Mutations in a minibinder designed against a GrpE homolog

The target was a GrpE protein homolog from Kickxellaceae.

Target sequence: MFRAALSKAHYRAPASLPTTPGSLAKRTVPAAYARRFYSDKSEEPAPKKDEASNGAAQEKNSDATASSPAPTTEAGELEKLKKNLAEKDAKIKELKDAYLRSLAEAENIRSRSKVEIENTKSFAIQKFAKDLLDTVDILELALKHVPKDHLADKVVNKSLVDLFEGVDLTKSNLLRTLERHGVESFDPLDKPYDPNTAQALYQAPMPGKTPGSVFAVEKRGYILKGRVLRPAQVGVVLDPSGN

Starting binder sequence: SIFMDLYRALVKMRRLSLEPLEDLEKIKKAAEKEMKIWGDKGSDPFKEIKEDVEEQMDEMKEIVGMIEKGIRMLQ

All structures and effects reported here were computed from a structural model and have not been verified by experiment.

The first variant changed Lys29 to Phe and Gln56 to Val in the starting binder, the initial reference. Lys29 had no lasting target contact, while Gln56 lay against target Ile125. Predicted binding was essentially unchanged, and neither mutation was kept. Phe29 also found no partner, and in a shifted pose Val56 met target His181, perhaps trading one contact for a comparable one.

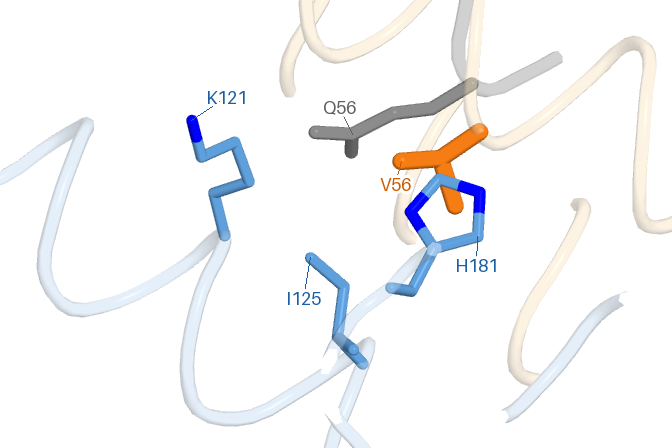
Gln56 to Val, with the old side chain in gray, the new one in orange, and target Lys121, Ile125 and His181 in blue. Only one of the repeated predictions is pictured each time, with dashes for its possible hydrogen bonds; the text goes by what most predictions agree on, which may be fewer bonds.

Asp23, which grazed target Ala124, was next changed to Tyr, together with Lys29 to Trp. The pair was predicted to diminish binding and was dropped. No reliable pose emerged, so the contacts could not explain the loss.

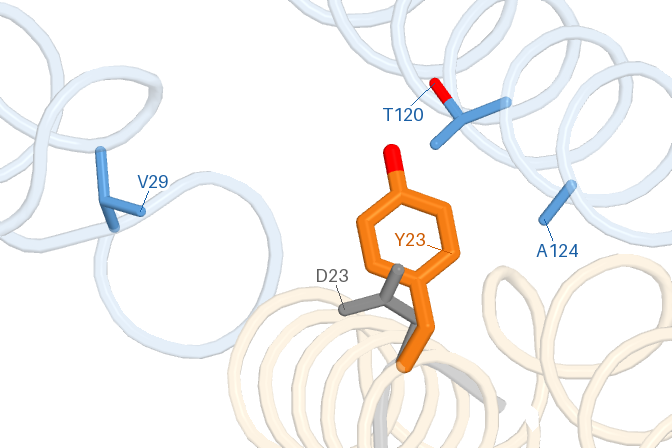
Asp23 to Tyr beside target Thr120 and Ala124.

Glu34 to Gln was combined with Trp38 to Met. Glu34 only brushed target Ser113 and Ile117, whereas Trp38 rested on target Ala106 and Arg110. The model predicted diminished binding, and the reference stood. The variant could not be placed with confidence; a thin methionine may be a poor substitute for the broad indole ring, although Gln34 could also have contributed.

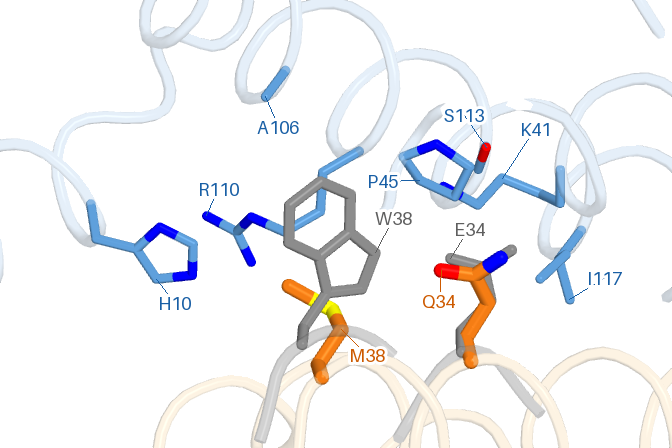
Trp38 to Met and Glu34 to Gln, overlaid on the reference pose, with target Ala106, Arg110, Ser113 and Ile117.

Another variant paired Lys29 to Ala with Ile49 to Leu. Ile49, in the binder's second helix, contacted target Ile117 and Glu118. These mutations were predicted to diminish binding and were discarded. The pose was uncertain. Since position 29 lacked a partner, the different branching of leucine was a plausible, though unisolated, cause.

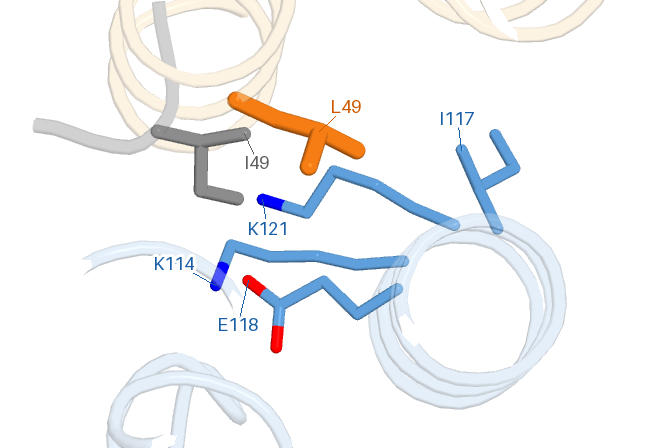
Ile49 to Leu among target Lys114, Ile117, Glu118 and Lys121.

Lys41 to Arg altered a binder loop residue with no stable contact, and the accompanying Met60 to Gln altered one lying on target Phe128. Binding was predicted to stay about the same, so the reference was retained. Arg41 skimmed target Arg110, and Gln60 still met Phe128, suggesting that a polar side chain of similar length could serve there.

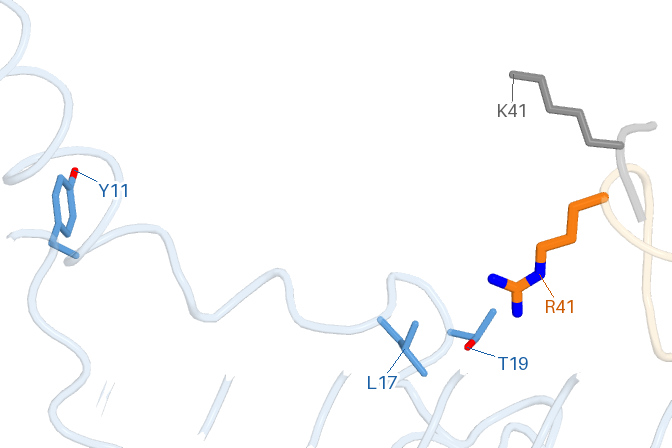
Lys41 to Arg with target Tyr11, Leu17 and Thr19.

Phe3, which sat against target Leu160 and Leu163, was mutated to Gln alongside Glu34 to Ala. Diminished binding was predicted, and the variant was set aside. It gave no dependable pose. Glutamine would probably cover the leucines less well than an aromatic ring, but its effect was not separated from that of Ala34.

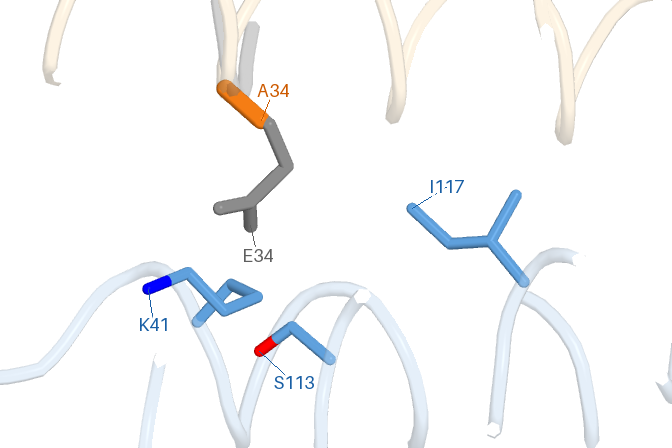
Glu34 to Ala, overlaid on the reference pose, near target Ser113 and Ile117.

Leu24 to Glu and Asp52 to Phe both involved neighbors of target Lys121, which Leu24 touched lightly and Asp52 held in a salt bridge. Together they were predicted to diminish binding sharply, and neither was kept. The model did not settle on a pose. Loss of the salt bridge may have mattered, as may placing a charge where leucine could have supported the binder's fold.

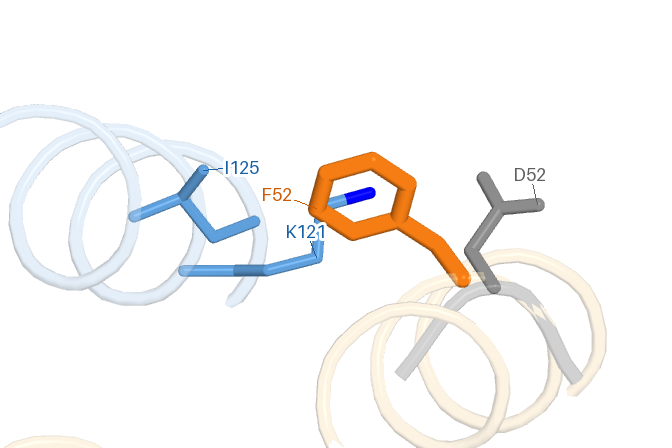
Asp52 to Phe, overlaid on the reference pose, with target Lys121 and Ile125.

Lys29 to Asn was tested with Ile63 to Gln. Ile63 nestled among target Phe128, Leu132, Leu174 and Thr177. The prediction showed little change in binding, and the reference remained. In a shifted pose, Asn29 stayed free and Gln63 retained only Leu174. Binder Leu16 gained target Leu132, which may have compensated.

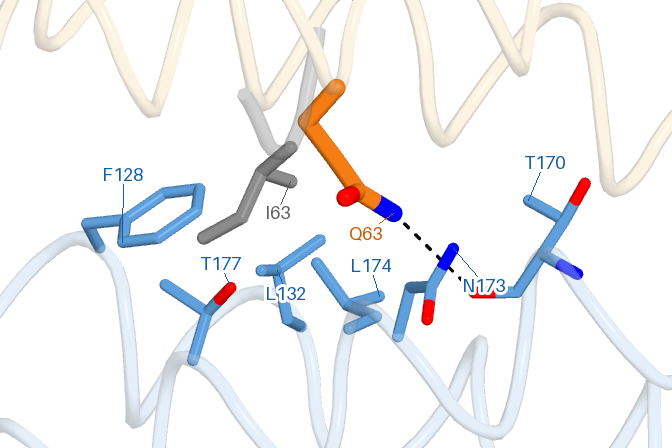
Ile63 to Gln among target Phe128, Leu132, Leu174 and Thr177.

Glu34 to Gln was then paired with Phe46 to Tyr. The Phe46 ring lay among target Arg110, Ser113, Lys114 and Ile117. This variant was predicted to diminish binding greatly and was rejected. No trustworthy pose was obtained. The loss exceeded that of the earlier Gln34 variant, suggesting that the added hydroxyl fitted poorly in this site.

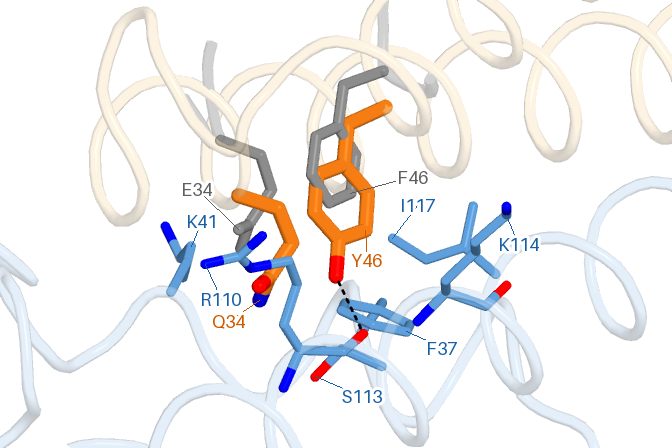
Phe46 to Tyr and Glu34 to Gln with target Arg110, Ser113, Lys114 and Ile117.

In the binder's first helix, Leu6 to Met was combined with Lys33 to Arg. Leu6 contacted target Leu139, Ala142 and Val167, and Lys33 touched target Ser42. The pair was predicted to boost binding and became the reference. The pose shifted, and Met6 kept those partners while adding target Leu143; Arg33 made no persistent contact. Binder Lys12 and Met13 also gained target Thr135 and Val136, respectively. The longer, flexible methionine plausibly reached further into this hydrophobic patch, although neither mutation was tested alone.

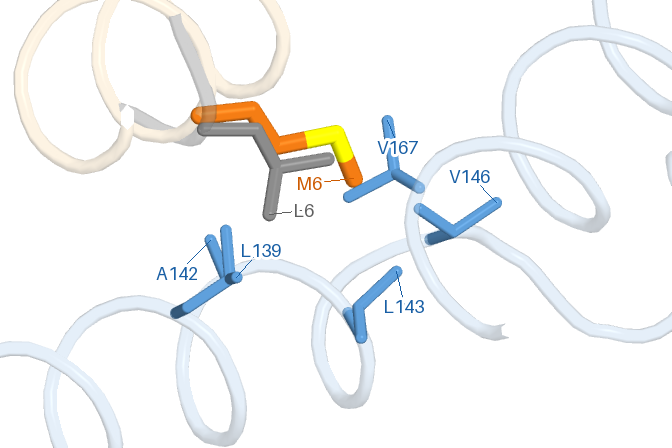
Leu6 to Met, with the earlier binder overlaid on the new pose, among target Leu139, Ala142, Leu143 and Val167.

On this background, Ile27 to Tyr was made with Ile63 to Met. Ile27 rested on target Thr120 and Lys121, and Ile63 now on target Leu174 and Thr177. Predicted binding diminished, so both isoleucines stayed. The new residues kept these partners in a shifted pose, and Tyr27 added target Ala124, leaving the loss unexplained by the contacts.

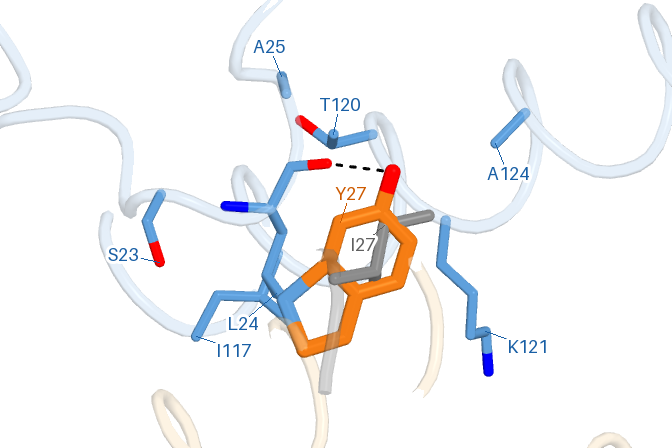
Ile27 to Tyr near target Ile117, Thr120, Lys121 and Ala124.

The next variant carried Asp5 to Met and Lys41 to Asp. Asp5 scarcely reached target Ala142, and Lys41 had no regular partner. A boost in binding was predicted, and both mutations passed into the reference. With the pose shifting again, Met5 lay on target Leu141 and Ala142, a nonpolar surface likely to suit methionine better than a carboxylate. Asp41 formed a salt bridge with target Arg27, outside the main helical site. Either mutation could have been responsible.

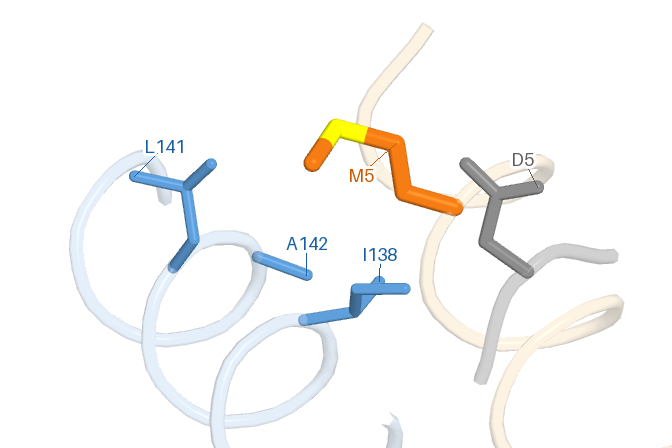
Asp5 to Met beside target Ile138, Leu141 and Ala142.

Ile2 to Ala and Phe46 to Ala followed. Ile2 contacted target His145 and Val146, while Phe46 occupied its site between target Arg110 and Ile117. The combination was predicted to diminish binding severely and was not carried forward. Its placement on the target was unreliable. Shortening both side chains probably removed hydrophobic packing at opposite ends of the interface.

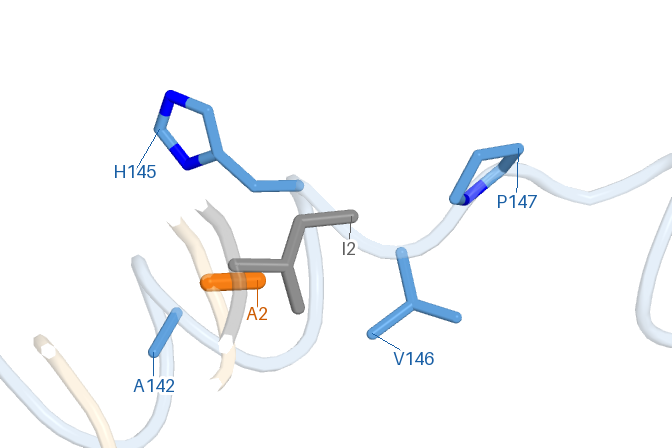
Ile2 to Ala near target Ala142, His145 and Val146.

Pro20, in the binder's first helix and touching target Phe128, was changed to Phe on its own. This mutation was predicted to boost binding strongly, and the variant became the reference. Phe20 spanned target Ala124, Ile125 and Phe128, while binder Met6, Leu16 and Met60 gained target Leu163, Phe128 and Leu174, respectively. The ring likely covered a hydrophobic surface too wide for proline, and restoring a backbone hydrogen bond donor may also have steadied the helix.

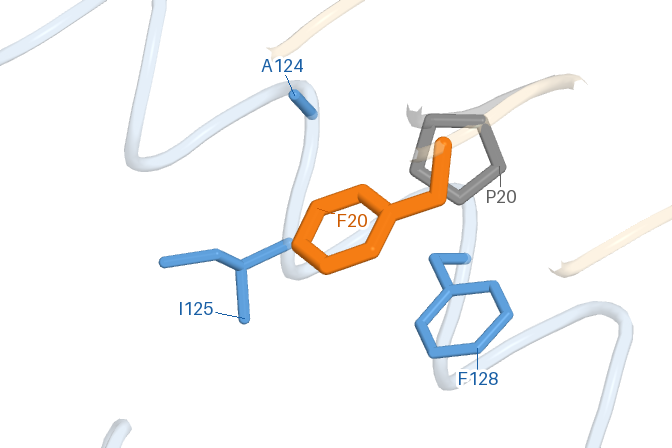
Pro20 to Phe with target Ala124, Ile125 and Phe128.

Ala31 to Val was combined with Gly39 to Gln. Ala31 made marginal contact with target Ile117, and Gly39, in the binder loop, had no consistent partner. Predicted binding held roughly level, and neither mutation was adopted. Gln39 remained free and Val31 settled against Ile117, but binder Ala30 lost that residue and binder Asp23 lost target Ala124, possibly cancelling any gain.

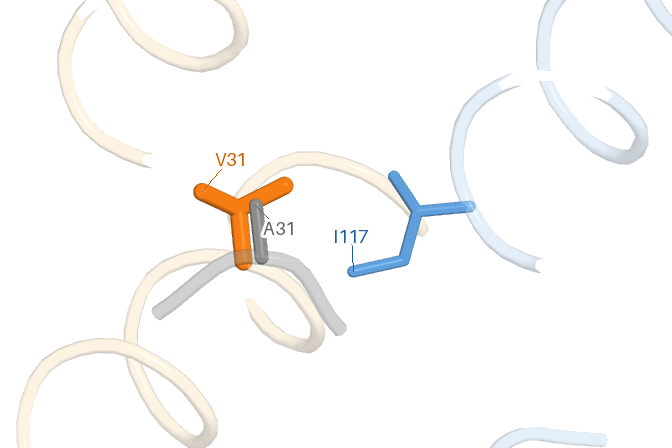
Ala31 to Val beside target Ile117.

The best design overall carried Asp5 to Met, Leu6 to Met, Pro20 to Phe, Lys33 to Arg and Lys41 to Asp. Together these were predicted to boost binding far above that of the starting binder, with a confidently modelled interface.

Final binder sequence: SIFMMMYRALVKMRRLSLEFLEDLEKIKKAAEREMKIWGDDGSDPFKEIKEDVEEQMDEMKEIVGMIEKGIRMLQ

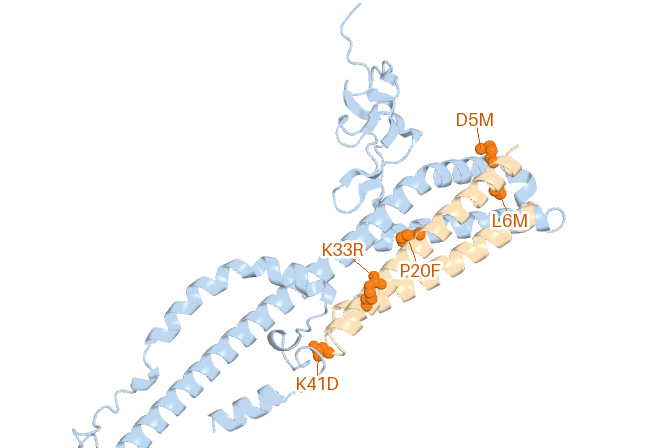
The final complex, with the target in pale blue, the binder in pale orange and side chains differing from the start as orange spheres.

The predictions favored a long hydrophobic binder face laid along the target's helices. The clearest preference was for phenylalanine over proline at binder position 20, against target Ala124, Ile125 and Phe128. Flexible nonpolar side chains at positions 5 and 6 appeared to suit the target stretch from Leu139 to Leu143, though each arrived with a second mutation. Binder Ile2 and Phe3 supplied hydrophobic bulk at one end, Met13 and Leu16 filled the middle, and Trp38, Phe46 and Ile49 covered target Ala106 to Ile117 at the other. Binder positions 56, 60 and 63 tolerated some change, and neither Arg33 nor Asp41 held a steady contact in the final complex.

On the evidence of paired mutations, the predictions disfavored small or polar replacements for binder Ile2 and Phe3, loss of the rings at positions 38 and 46, and even conservative changes at 46 and 49. Variants with tyrosine at 23 or 27, a replacement for Glu34, or altered residues at both 24 and 52 beside target Lys121 were also predicted to bind less well.